# Designing a nanobody against PilB

The target is the type IV fimbrial assembly ATPase PilB from Fimbriimonas ginsengisoli.

Target sequence, possibly a single domain: MRLFRNLGYLSDEQIEEAREVAKTTRAKDIRETLLSIGMFGDRAFLQSKAQEMGYAFADFDRIIPDPDAISAVPPHLARAGRAFPLKKQGNNLWVALADPSNLLAMDAIRAASGLRVIPVLAVPEQIDAAIQREYPIPE

Starting nanobody, numbered sequentially rather than by an antibody scheme: QVQLQESGGGLVQPGGSLRLSCAASGSSISSSFMGWYRQPPGKQREWVATIYPGGNTYYADSVKGRFAISRDNAKNTVYLQMNDLKPEDTAVYYCNAWKNGKESWGQGTQVTVSS

Predicted structure:
């Protein structure tokens, strides 16, 4: 509970409601309890994991993707790799991934674009929505 | 902007072969990423294969070893050789071109694999 409050992901009201649910649950199950009642989402988990692993986290609600980055990545790599290019600056390309250990997707994007790929974590559903928006497939 | 027209689809028995062609017009494909997608009945369009401007080829896992993409820049045409066809390969096949952030699609050609 303190970890989630300290990270600012939950309101005081949400925390208090989760304490009521967790009173009958072992303390190590608090994260699973929050997930089961919808009070802890994939965003908060992924953001915390990114911080632990030393990766940046991309919040698509706060980022306008760079058109030059989008133009640098062939659509099939974005679609198949579940990877979305966010920013291009010089020889660097920041790419949003749900799993930064996906070395095959990163290497494929590097080979196709000729750029240094810098992975960032993001919510998978936001990645999917961005791919559908910027690399649309005709109906 | 390039315009694309597929041909070579048809009905084939399982284990059979087909070769699809994609004729490009309006611009040269020599510097484009060329590819094939397919849309199975009732499903979303899915990637099949891509050939890069430098000639490297890449395939979806479901078609590796059975399909081969190629290009003839002099004829401005891309091909998909499909061997050992299976019922799950039944789909409308679309030619695709990508260059400098601009993506173009053909109208599609039907491939039906049925015993």

Every structure and every effect on binding described here is computed, not measured.

## Mutant 1

Problem: The binder's G54, in CDR2, has no steady target contact, while W98, in CDR3, rests against target S71, V73, P74 and P75. What would you expect from G54N with W98F?

Solution: Expect stronger binding; this mutant becomes the working design. N54 finds no lasting partner. F98 keeps target S71, P74 and P75 and trades V73 for Y135, while binder Y52 gains contact with target P74 and a hydrogen bond to H76. The smaller ring may settle better against the prolines, though neither substitution is tested alone.

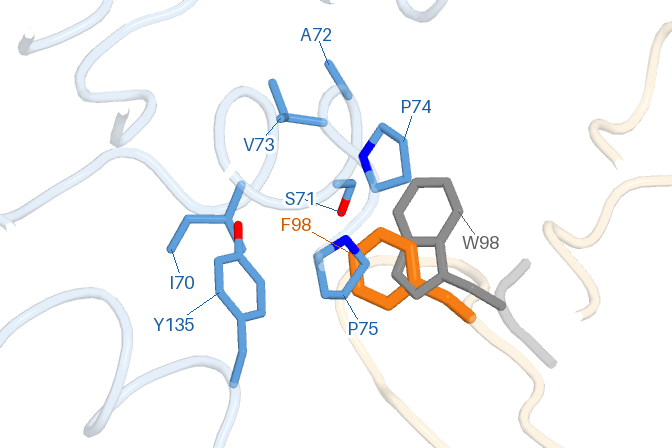
W98F beside target S71, V73, P74, P75 and Y135, with the old side chain gray, the new one orange and target residues blue. Throughout, dashed lines are the polar contacts of just the one model drawn; only those that persist from model to model count as bonds in the text.

## Mutant 2

Problem: Binder Y52, in CDR2, touches target P74, H76 and A112 and hydrogen-bonds to H76; F98 meets target S71, P74, P75 and Y135. What do Y52L and F98W do to the interaction?

Solution: They are predicted to loosen it greatly and are dropped. No reliable binding arrangement emerges. Since the starting design accommodates W98, suspicion falls on leucine, which lacks tyrosine's ring and hydroxyl.

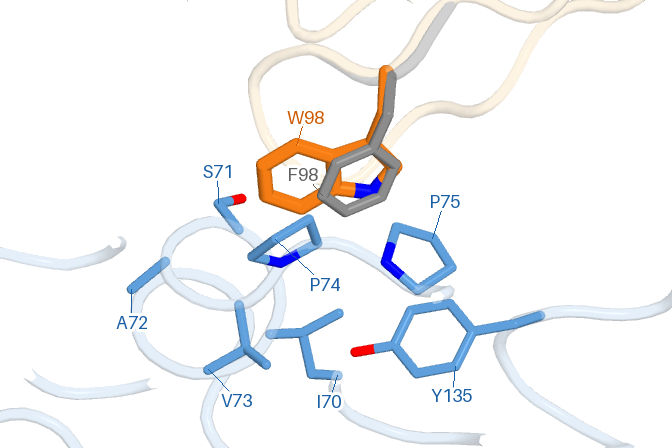
F98W, overlaid on the working design's pose, near target S71, P74, P75 and Y135.

## Mutant 3

Problem: G101, in CDR3, hydrogen-bonds through its backbone to target S71. Weaker or stronger: the binder with G101R?

Solution: Stronger, by prediction, and R101 joins the working design. It keeps the backbone bond, lies against target P67 and I70, and forms a salt bridge with E134. Arginine probably suits this spot because its hydrocarbon stem covers nonpolar helix residues while its charged tip reaches the acid.

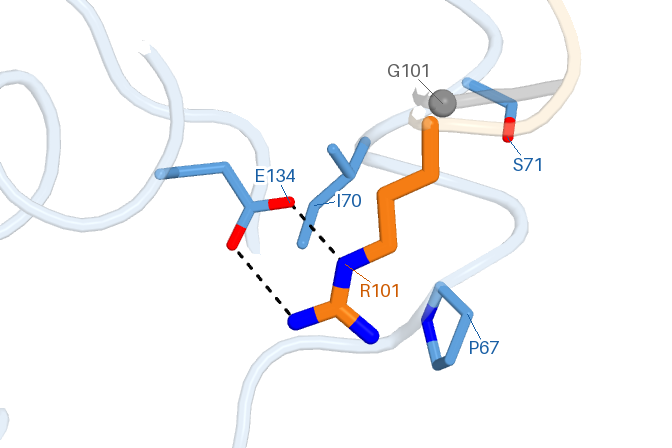
G101R with target P67, I70, S71 and E134.

## Mutant 4

Problem: In CDR2, Y52 engages target P74, H76 and A112, while Y58 only grazes target A111. Does a mutant with Y52T and Y58W outperform the working design?

Solution: No, it is predicted to underperform and is set aside. T52 retains only target A112, losing the hydrogen bond, while W58 spreads over target H76, A108, A111 and A112. Binder F33 gains target A72, binder F98 gains target I70, and binder T50 hydrogen-bonds to target H76. These additions may fail to make up for the lost tyrosine at 52, but the two substitutions' effects cannot be separated.

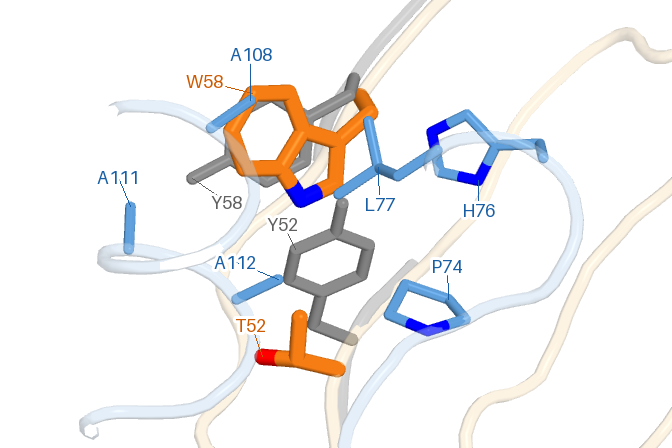
Y52T and Y58W with target P74, H76, A108, A111 and A112.

## Mutant 5

Problem: F33, in CDR1, sits against target P74. What would you expect if the binder carried F33I?

Solution: Expect much weaker binding, so F33 stays. The mutant cannot be placed on the target with confidence. Aromatic faces stack well on proline rings, and branched isoleucine probably cannot reproduce that fit.

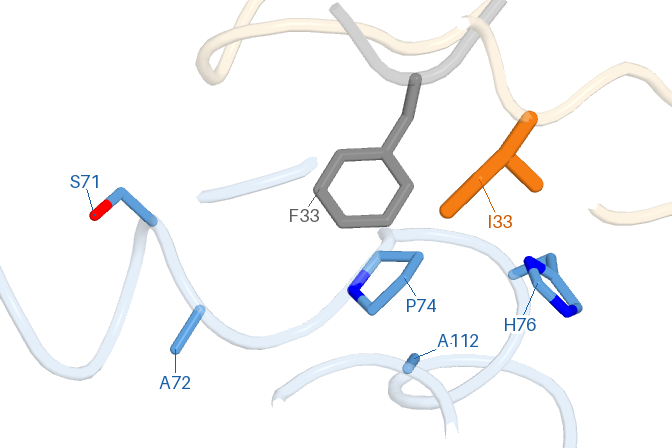
F33I near target A72, P74, H76 and A112.

## Mutant 6

Problem: E103, in CDR3, touches target P75 and forms a salt bridge with R79. What does E103M do to the interaction?

Solution: Nothing notable; predicted binding holds, and the working design keeps E103. M103 contacts target P75, Y135 and P136, and binder Y37 and W105 both gain target I137. The salt bridge disappears, as do binder Y37's hydrogen bond to target R79 and binder F98's contact with target P74. New nonpolar packing seems to offset the losses.

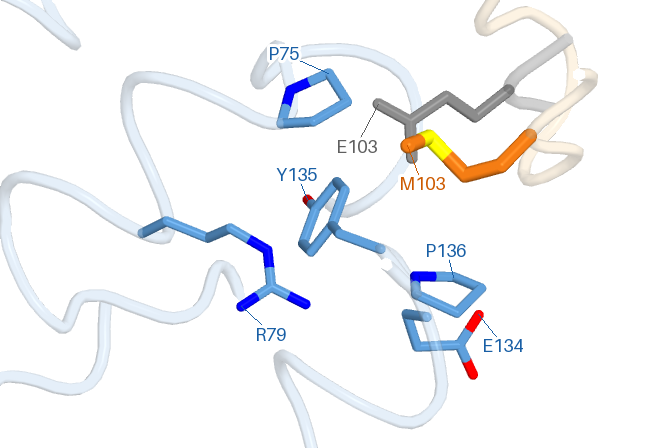
E103M with target P75, R79, Y135 and P136.

## Mutant 7

Problem: Binder R101 contacts target P67, I70, S71 and E134, and binder E103 contacts target P75 and R79. Is binding weaker or stronger with R101Q and E103I?

Solution: Far weaker in the prediction, and neither is kept. No dependable complex is found. Neutral side chains cannot form either salt bridge, and isoleucine may fit less easily than flexible methionine, though each substitution's share is unknown.

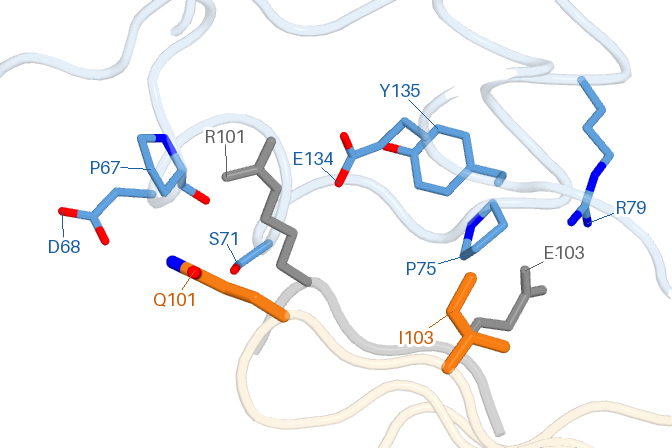
R101Q and E103I, overlaid on the working design's pose, near target P67, S71, P75, R79 and E134.

## Mutant 8

Problem: Binder Y52 lies against target P74, H76 and A112, with a hydrogen bond to H76. Would Y52E outperform the working design?

Solution: No, its computed binding falls far short, and Y52 remains. The bound position becomes uncertain. Glutamate can accept hydrogen bonds, but it probably serves poorly by putting a charge where a ring covered proline and alanine.

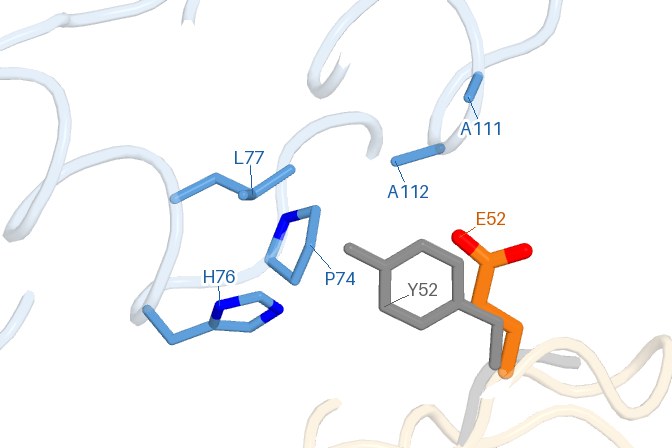
Y52E, overlaid on the working design's pose, near target P74, H76 and A112.

## Mutant 9

Problem: In CDR2, T50 rests on target H76, and N56 has no persistent target contact. What would you expect from T50S with N56D?

Solution: Expect stronger binding; both enter the working design. S50 only brushes target H76, and D56 gains no steady partner. The contacts do not explain the improvement, and neither substitution can be credited alone.

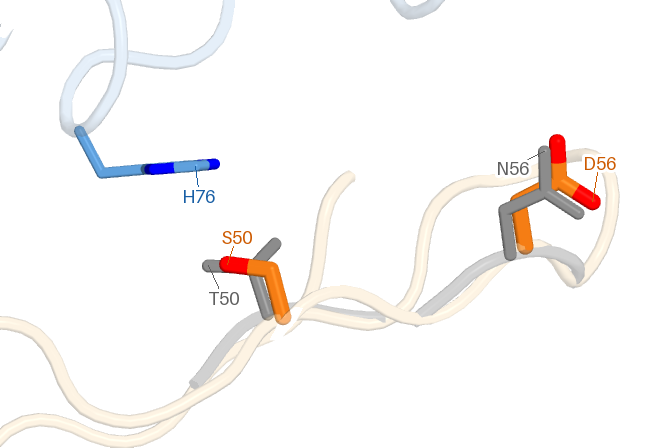
T50S and N56D with target H76.

## Mutant 10

Problem: Binder S50 lightly touches target H76, while binder E103 meets target P75 and R79. How do S50N and E103I affect the interaction?

Solution: They loosen the modelled interaction sharply and are discarded. No trustworthy arrangement is available to inspect. Both mutants containing E103I fare badly, suggesting that branching near the backbone fits poorly here, but each carries a second substitution.

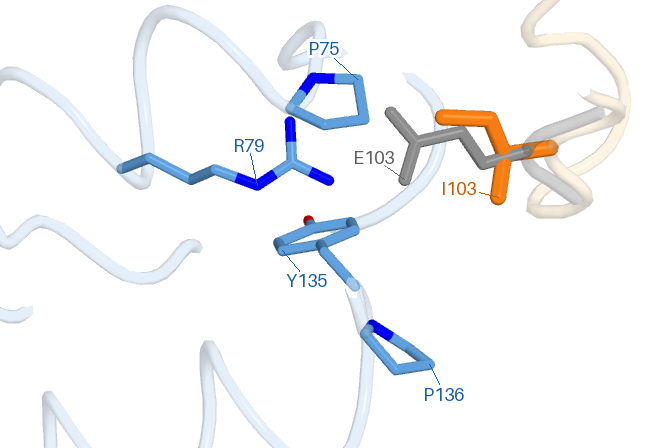
E103I, overlaid on the working design's pose, near target P75, R79, Y135 and P136.

## Mutant 11

Problem: Binder Y52 now covers target P74 and A112 and still hydrogen-bonds to H76. Weaker or stronger: the binder with Y52V?

Solution: Much weaker, as computed, so tyrosine is retained. The mutant has no well-defined placement. Valine is short and has no side-chain hydrogen-bonding group, so nonpolar character alone appears insufficient here.

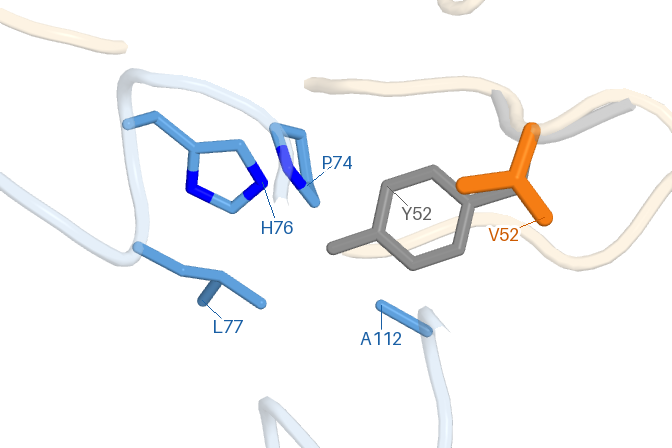
Y52V, overlaid on the working design's pose, near target P74, H76, L77 and A112.

## Mutant 12

Problem: Besides their other contacts, binder R101 and E103 pair with target E134 and R79, respectively. Does combining R101I and E103W improve on the working design?

Solution: No, predicted binding is far poorer, and the pair is dropped. No convincing complex emerges. Neither salt bridge is possible, and tryptophan may crowd the space beside target P75; either substitution could be responsible.

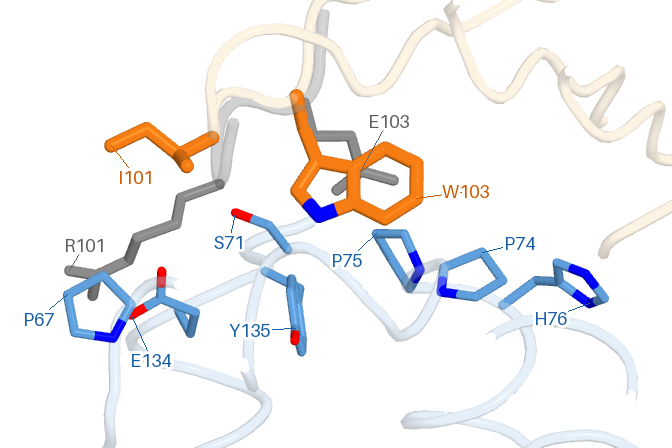
R101I and E103W, overlaid on the working design's pose, near target P67, S71, P75 and E134.

## Mutant 13

Problem: Binder E103 lies on target P75 and pairs with R79. What would you expect from E103R alone?

Solution: Expect far weaker binding; E103 stays. The binder's placement is unreliable. Because methionine is tolerated without a salt bridge, the likelier cause is repulsion from target R79, perhaps compounded by arginine's size.

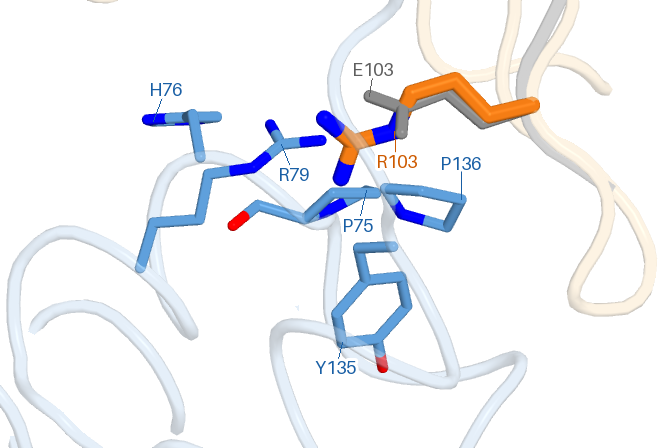
E103R, overlaid on the working design's pose, near target P75, R79 and Y135.

## Mutant 14

Problem: Binder R101 spans target P67, I70, S71 and E134, while binder E103 reaches target P75 and R79. What do R101G and E103D do to the interaction?

Solution: They are predicted to loosen it severely and are not adopted. No clear binding mode results. Glycine gives up arginine's side-chain contacts, yet earlier designs hold their position with G101. Aspartate may therefore contribute, keeping the charge but lacking glutamate's reach.

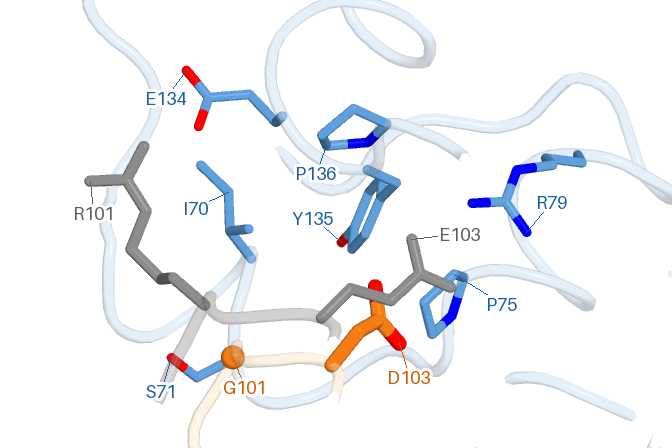
R101G and E103D with target I70, S71, P75, R79 and E134.

## Mutant 15

Problem: Binder Y58 makes only glancing contact with target A111. Is binding weaker or stronger with Y58M?

Solution: Neither; predicted binding is about the same, and Y58 stays. M58 leans on target L77 instead, probably exchanging one minor contact for another.

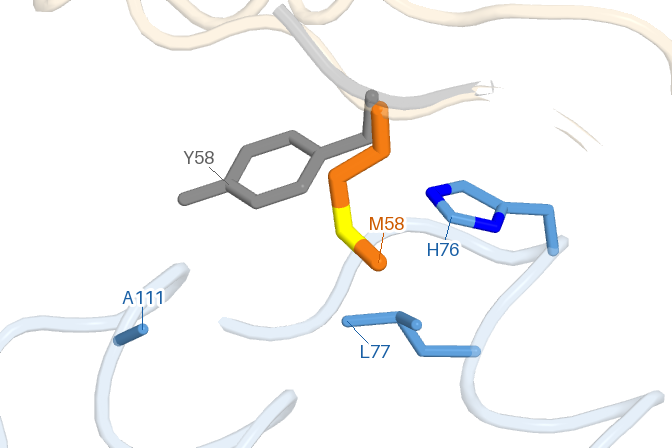
Y58M with target H76, L77 and A111.

## What this target wants from a binder

The best design is mutant 9, which carries T50S, G54N, N56D, W98F and G101R. It is predicted to bind far better than the starting nanobody, with a confidently modelled interface.

Final sequence: QVQLQESGGGLVQPGGSLRLSCAASGSSISSSFMGWYRQPPGKQREWVASIYPNGDTYYADSVKGRFAISRDNAKNTVYLQMNDLKPEDTAVYYCNAFKNRKESWGQGTQVTVSS

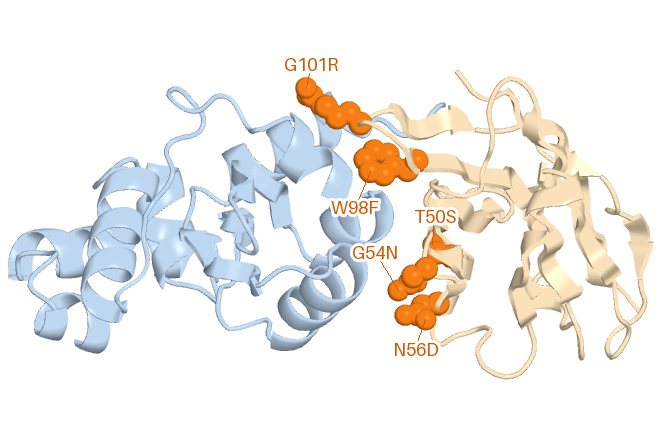
The whole final complex, with the target pale blue, the binder pale orange and side chains that differ from the start as orange spheres.

The predictions favor aromatic binder residues around the target's P74, P75 and H76. F33 covers P74, Y52 combines packing on P74 and A112 with a hydrogen bond to H76, and F98 spans S71, both prolines and Y135. Single substitutions support F33 and Y52, whereas the preference for F98 rests on paired changes.

In CDR3, they favor arginine at 101, reaching across target P67 and I70 to E134. Position 103 appears to suit a fairly long, flexible side chain: glutamate to pair with target R79, or methionine to pack nearby.

The binder's framework also takes part, with Y37 hydrogen-bonding to target R79, W47 against target H76, R45 against target I137 and P138, and W105 against P138, although none of these positions is varied. Binder S50 and D56 are favored as a pair for unclear reasons, and position 58 tolerates methionine.

The predictions argue against replacing the rings at binder positions 33 and 52, giving up R101, or placing a positive charge at 103. Isoleucine, tryptophan and aspartate at 103 also look unfavorable, though each is seen only alongside another substitution.